# Varying an antibody Fv against a DUF982 protein

The surface covered by this antibody Fv was largely helical, with charged side chains surrounding a small nonpolar patch. It belonged to a DUF982 domain-containing protein from Hyphomicrobiales. All structures and all shifts in binding were computed, and none was checked by experiment.

Target sequence: MDPGPWNECVPVRMPDDPQIHMVSNTRQAVELLTKRWPVSHGQAYQAAIDICMAVLERESPAYVARVAFVAAAKEAQVNIVS

Starting design: VH: QVQLVQSGAEVKKPGASVKVSCKASGYTLTKESVEWVRQAPRQGLEWMGEIYFRVGRIRLNQKFKDRVTMTRDTSTSTVYMELSSLRSEDTAVYYCARDTFITGFDYWGQGTLVTVSS VL: DIVMTQTPLSLSVTPGQPASISCRSSQSLLESDGQNRLYWYLHKPGQPPQLLIYEASNRFSGVPDRFSGSGSGTDFTLKISRVEAEDVGVYYCMQSYQGPYTFGGGTKVEIK

Predicted complex (target, then binder):
Amino acid sequence: MDPGPWNECVPVRMPDDPQIHMVSNTRQAVELLTKRWPVSHGQAYQAAIDICMAVLERESPAYVARVAFVAAAKEAQVNIVS
Amino acid sequence: QVQLVQSGAEVKKPGASVKVSCKASGYTLTKESVEWVRQAPRQGLEWMGEIYFRVGRIRLNQKFKDRVTMTRDTSTSTVYMELSSLRSEDTAVYYCARDTFITGFDYWGQGTLVTVSS
Amino acid sequence: DIVMTQTPLSLSVTPGQPASISCRSSQSLLESDGQNRLYWYLHKPGQPPQLLIYEASNRFSGVPDRFSGSGSGTDFTLKISRVEAEDVGVYYCMQSYQGPYTFGGGTKVEIK
């Protein structure tokens, strides 16, 4: 399984963690969404889970997962560092 | 004391299915994933797949995609792995292990021997 | 799939002597966060595998300090400074950089 690499990373800061996570592929996004995310609900959250899993199964292109992850971060008020 | 307790050994005929349980004891599974790894006699370790306990979603080694399902029961902190269409080469010890993201597979179940004999 | 190659396939070690096990991956395991997704396990007879080293160089809780891991990218090493009788078993490296997660072929460590 390809980790679904992204052309540009998404630097995020989780609410309880001062460390910046440099998310550069779909597998990393799945790990954050499933194991570190501040919420386990929301339309963008659920879509990100579904899309990222589809990318890891090679059913969707990796850039779609990046877009979905950013939307989920915005929904959950996870800070995208710019 | 963190412990994963697996169901007991099973003997199956070719073409049957087996379902192995893995229950957390001494703590409650929440945000971990549970990994499934097997070892056939005189062979190395082989990753089969994982279930993200929080969301119930699975990721499988493509080798097993058509034959493996995984489920979880949040009320009992238990996960299940079911392998169908068994063949003699599926004879192995099946392990569950938890993964918290940072340390990898830190705690392993005791293993469940599945013997497939014709 | 990432191929993990371990050498040697077996070691026969006099107690108290050092041992060294090599693991090489077919592609880099270094993530953008600076950590290598590389892990070392010991599988003793009659027991489940146990985690020794995570992210290439970090000892897991309760692992004796005679075990150390090093390396980055594609080349990794597990060292045992003084092998004891309880260290007998098969050592595996594993990568979780990308699925399917894959193990090395194992290195059997025995006492002479």

HC and LC mark the binder's heavy and light chains, each numbered sequentially rather than by an antibody scheme.

## Mutant 1: HC S33N and HC R54K

HC S33 hydrogen-bonded to target K35, while HC R54 lay against target S40 and bonded to the backbone of W37 and V39. Changing both was predicted to be deleterious. No reliable complex emerged, so neither change could be singled out.

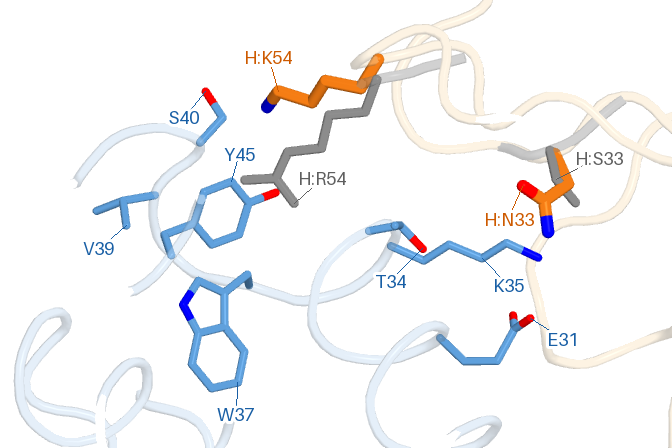
HC S33N and R54K overlaid on the earlier pose near target K35, W37 and S40, with old side chains gray, new ones orange and target residues blue. The close-ups each come from a single predicted structure, whose polar contacts are dashed; a bond that most other predictions lack is treated as absent in the text.

## Mutant 2: HC Y52F and LC L30V

HC Y52, in CDR-H2, contacted target V30, T34, K35 and M53 and hydrogen-bonded to E31; LC L30 had no stable partner. Predicted affinity was lower than for the start. The pose was uncertain, but losing the tyrosine hydroxyl may have mattered.

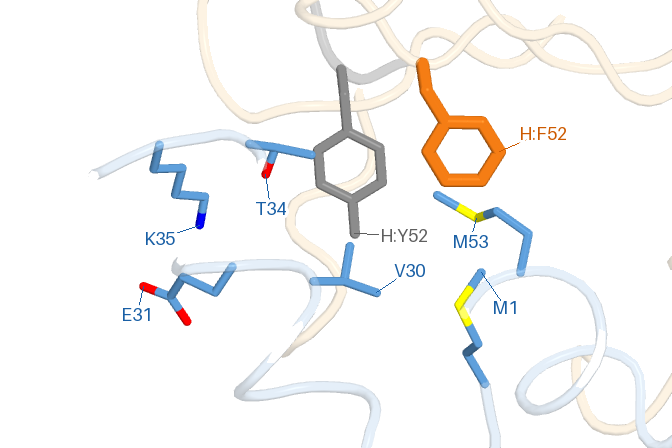
HC Y52F near target V30, E31, T34 and M53.

## Mutant 3: HC R57T and HC I58L

In CDR-H2, HC R57 touched target I49 and formed a salt bridge with D50, while HC I58 grazed target M53. This mutant was inferior by the score. It gave no dependable structure, although threonine could not have kept the salt bridge.

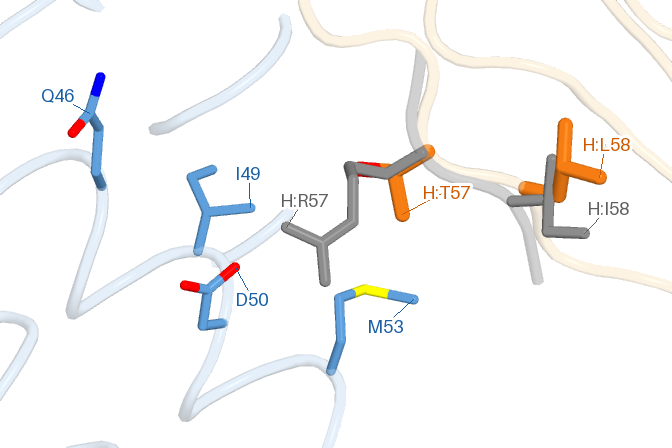
HC R57T and I58L near target I49, D50 and M53.

## Mutant 4: HC Y52W and HC R59H

This pair enlarged HC Y52, on the patch around target V30, and replaced HC R59, which rested on target M1. The predicted effect was negative. Crowding by tryptophan was possible, but there was no trustworthy pose to show it.

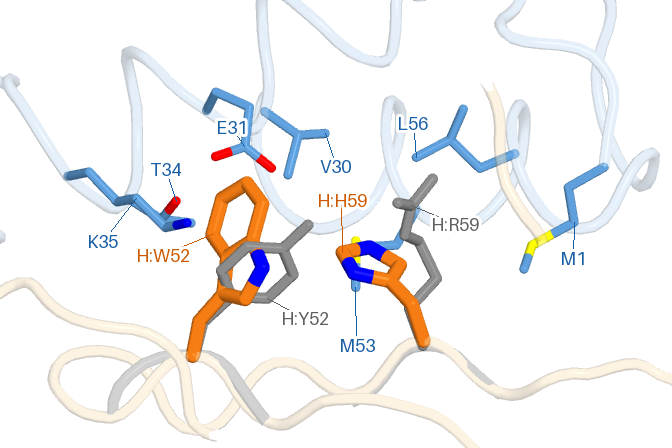
HC Y52W and R59H overlaid on the earlier pose near target M1, V30 and M53.

## Mutant 5: HC Y52L and HC V55Y

Leucine replaced the HC Y52 ring on that same patch, and tyrosine replaced HC V55, which brushed target T34 and Y45. Predicted affinity fell. The binder could not be placed with confidence, leaving the cause open.

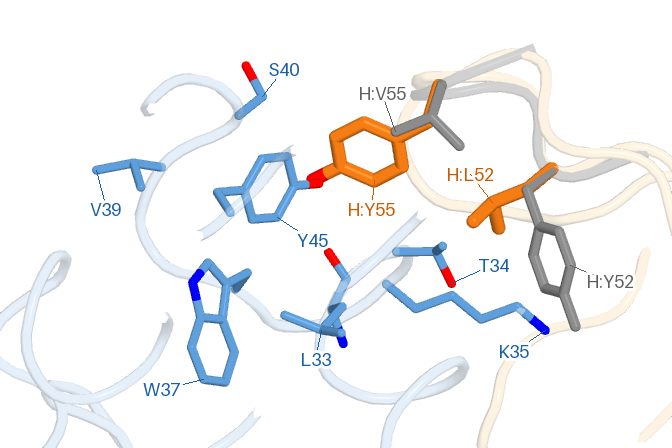
HC Y52L and V55Y overlaid on the earlier pose near target T34, K35 and Y45.

## Mutant 6: HC Y52F

Made alone, this change removed only the hydroxyl from HC Y52, the hydrogen-bond partner of target E31. It was predicted to be deleterious. The new contacts were unresolved, but the result suggested that the starting interface relied on that bond.

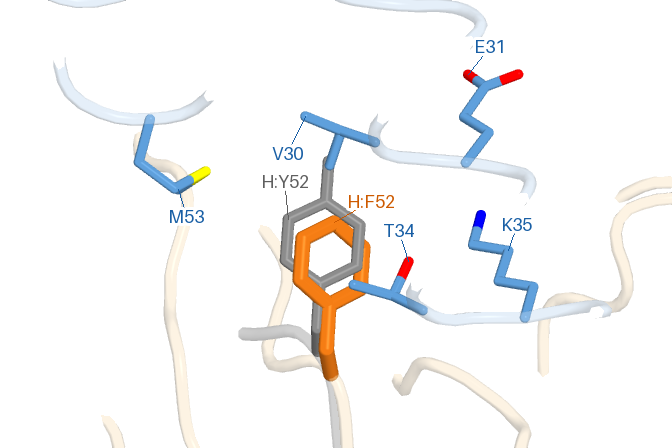
HC Y52F beside target E31, T34 and K35.

## Mutant 7: HC V55M

HC V55, only just reaching target T34 and Y45, became a longer, flexible methionine. The mutant was inferior to the start by the score. No reliable contacts were available to explain why.

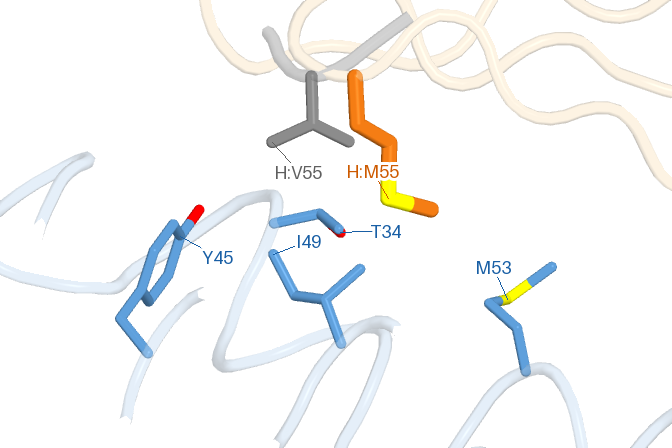
HC V55M near target T34, Y45, I49 and M53.

## Mutant 8: HC F101R

In CDR-H3, HC F101 rested against target E31. With arginine there, predicted affinity was lower. The pose was unsettled, but nearby target K35 and R36 may have repelled the added positive charge.

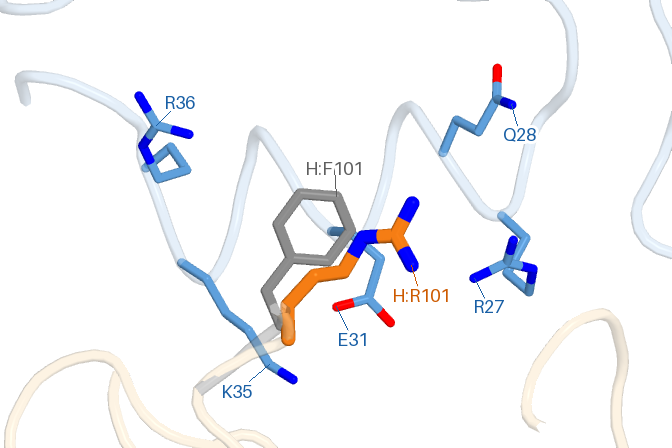
HC F101R near target E31, K35 and R36.

## Mutant 9: HC Y52K and HC F101W

Both aromatic neighbours of target E31, HC Y52 and HC F101, were changed together. The predicted effect was negative, so the start remained the best design so far. No clear pose formed; lysine may have suited the nonpolar patch poorly, or tryptophan may have been too bulky.

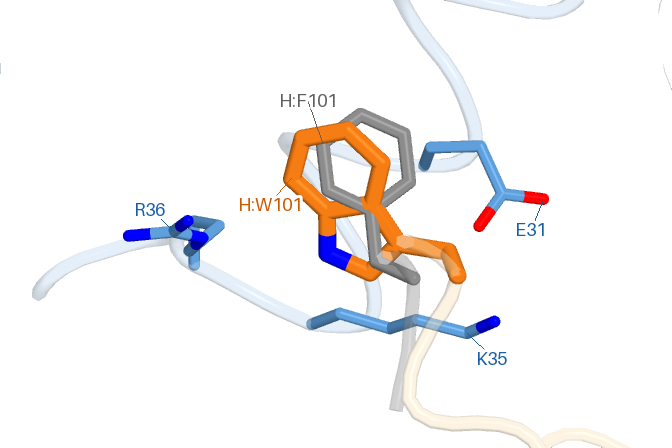
HC F101W overlaid on the earlier pose near target E31, K35 and R36.

## Mutant 10: HC R54Q and LC Q98A

HC R54 contacted target S40 and the backbone of W37 and V39, while LC Q98 skimmed target M1, D2 and P3. Predicted affinity was much higher, and both changes were carried forward.

HC Q54 kept the S40 contact without the backbone bonds, and LC A98 remained peripheral. The gains lay elsewhere: HC F101 reached target H21 and R36, and LC R37 formed a salt bridge with target E31. Shorter side chains may have let the binder settle more closely, though neither change was tested alone.

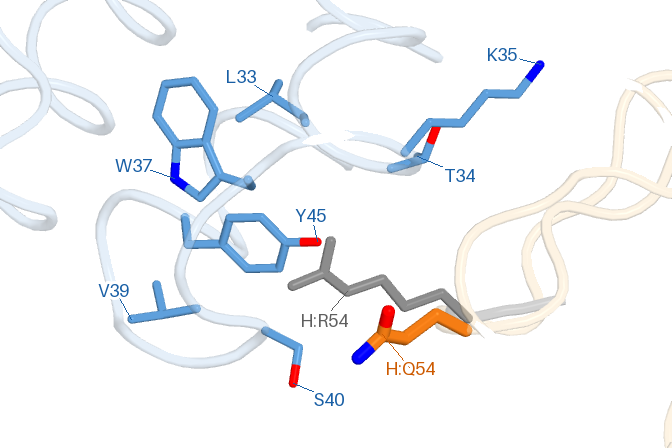
HC R54Q near target W37, V39 and S40.

## Mutant 11: HC R57D and LC E31F

HC R57 paired with target D50 and touched I49 and M53; LC E31 paired with target R27 and hydrogen-bonded to Q28. By the score, this mutant was far inferior to the best design so far. Its placement was uncertain, but neither salt bridge could have survived, and aspartate probably repelled target D50.

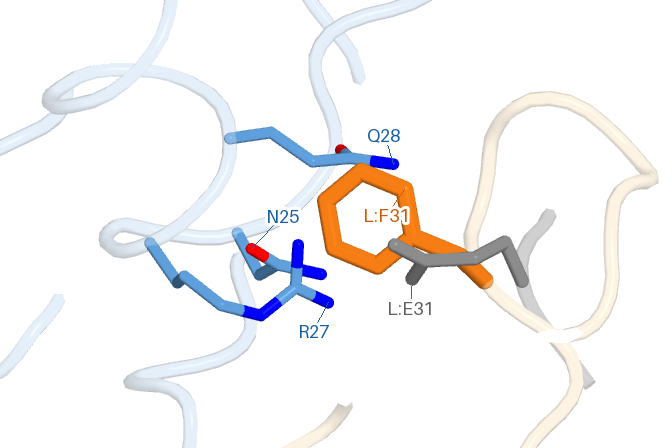
LC E31F overlaid on the earlier pose near target N25, R27 and Q28.

## Mutant 12: LC G99K

LC G99, in CDR-L3, shared a backbone-to-backbone hydrogen bond with target M1. Lysine was predicted to be strongly deleterious, and gave no convincing complex. Glycine permits tight spacing and unusual backbone angles, either of which this loop may have needed.

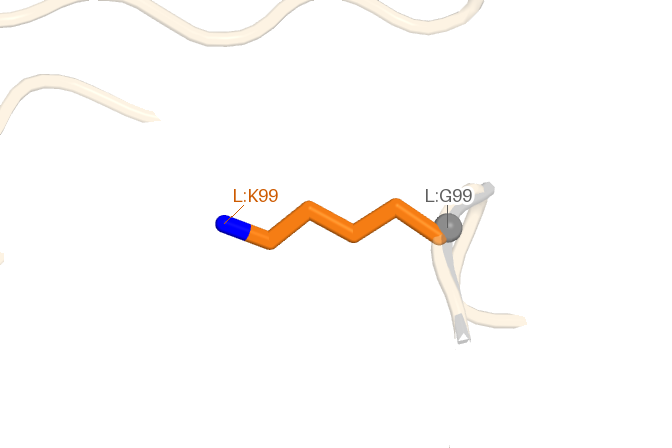
LC G99K overlaid on the earlier pose, with no target residue close enough to draw.

## Mutant 13: HC I102E

HC I102, in CDR-H3, had no consistent contact with the target. Glutamate was predicted to be beneficial and joined the best design so far. It formed a salt bridge with target R36, which likely explained the gain: an idle position now complemented a nearby charge.

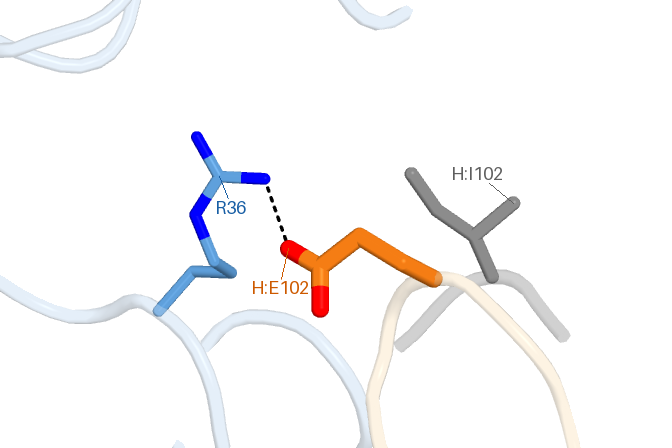
HC I102E beside target R36.

## Mutant 14: LC Y97Q and LC G99K

LC Y97 lay against target P3 and bonded through its backbone to R27, while LC G99 held the backbone of target M1. The predicted effect was strongly negative. The binder adopted a different pose, with LC Q97 grazing target H41 and LC K99 grazing target Q46. CDR-L3 had plausibly lost its anchoring role, though the lysine alone might account for the decline.

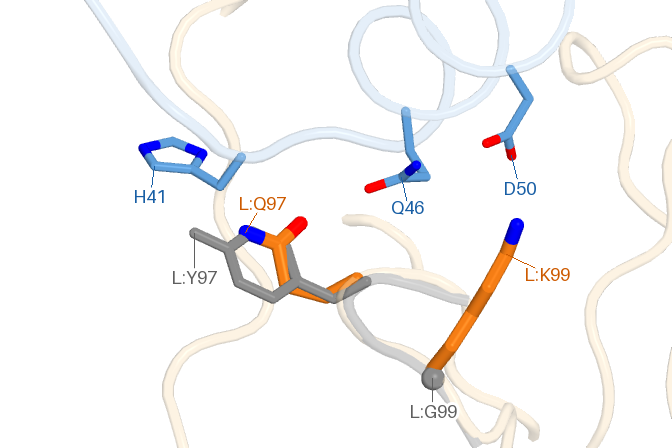
LC Y97Q and G99K near target H41, Q46 and D50, with the old binder overlaid on the new pose.

## Mutant 15: HC Y52F and HC Q54I

By now HC Y52 touched target V30, T34, K35 and M53 without bonding to E31, and HC Q54 touched target S40. Predicted affinity rose, and both changes were kept.

HC F52 retained all but the K35 contact, while HC I54 contacted target T34 as well as S40. Y52F had been unfavourable earlier, but its hydroxyl was perhaps dispensable once target E31 paired with LC R37. Isoleucine's extra packing may have helped, although the two contributions were not separated.

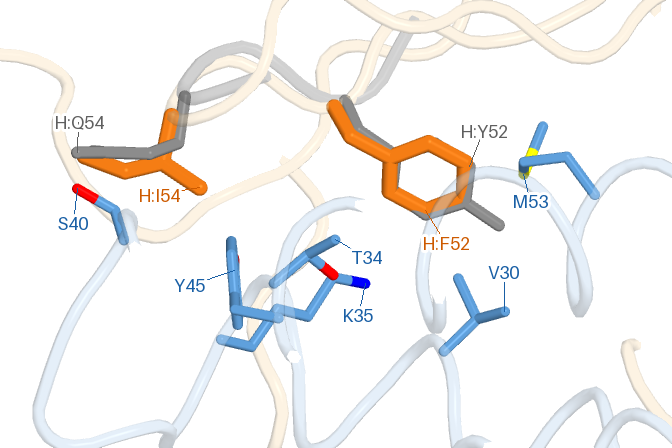
HC Y52F and Q54I near target V30, T34, S40 and M53.

## Mutant 16: HC R57F and HC F101S

HC R57 bridged to target D50 and touched M53, while HC F101 nestled among target H21, E31, L32, K35 and R36. Replacing both was predicted to be highly deleterious.

HC F57 kept only M53, and HC S101 scarcely reached target E31 and K35. HC I54 also lost target T34, while HC F52 and D99 gained contacts with target K35. Losing the salt bridge and the broad aromatic packing probably outweighed those gains.

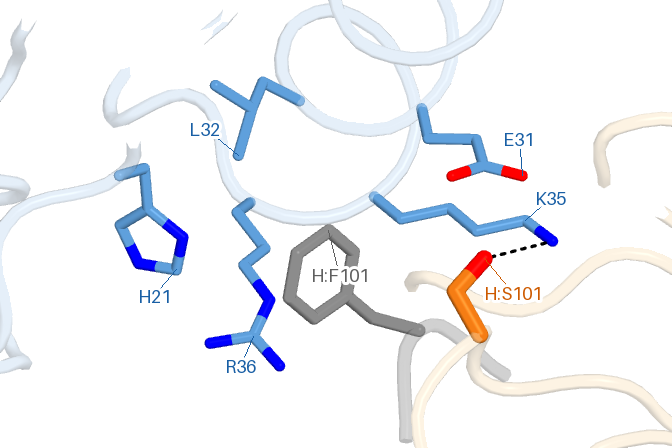
HC F101S near target H21, E31, L32, K35 and R36.

## The final design and what the target favors

Mutant 15 was the best overall, with far higher predicted affinity than the start and a confidently modelled interface. It carried HC Y52F, R54I and I102E, plus LC Q98A.

Final design: VH: QVQLVQSGAEVKKPGASVKVSCKASGYTLTKESVEWVRQAPRQGLEWMGEIFFIVGRIRLNQKFKDRVTMTRDTSTSTVYMELSSLRSEDTAVYYCARDTFETGFDYWGQGTLVTVSS VL: DIVMTQTPLSLSVTPGQPASISCRSSQSLLESDGQNRLYWYLHKPGQPPQLLIYEASNRFSGVPDRFSGSGSGTDFTLKISRVEAEDVGVYYCMQSYAGPYTFGGGTKVEIK

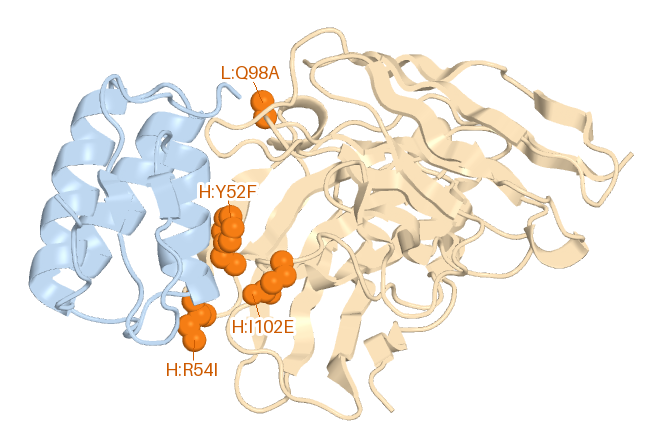
The final complex, with the target pale blue, the binder pale orange and side chains that differ from the start as orange spheres.

The predictions favored aromatic packing surrounded by matched charges. HC F52 covered target V30, T34 and M53, HC F101 lay between target H21 and the helix bearing K35, and nonpolar HC I54 and V55 lined the edge. Acidic HC D99, HC E102 and LC E31 met target K35, R36 and R27, respectively, while basic HC R57 and LC R37 met target D50 and E31. LC Y97 and G99 held the target's N-terminus.

The predictions disfavored arginine at HC 101, methionine at HC 55 and lysine at LC 99, along with every pair of changes that removed HC R57 or the ring at HC 52. Phenylalanine at HC 52 depended on context, and was favored only alongside HC I54, after the tyrosine's hydrogen bond had already gone.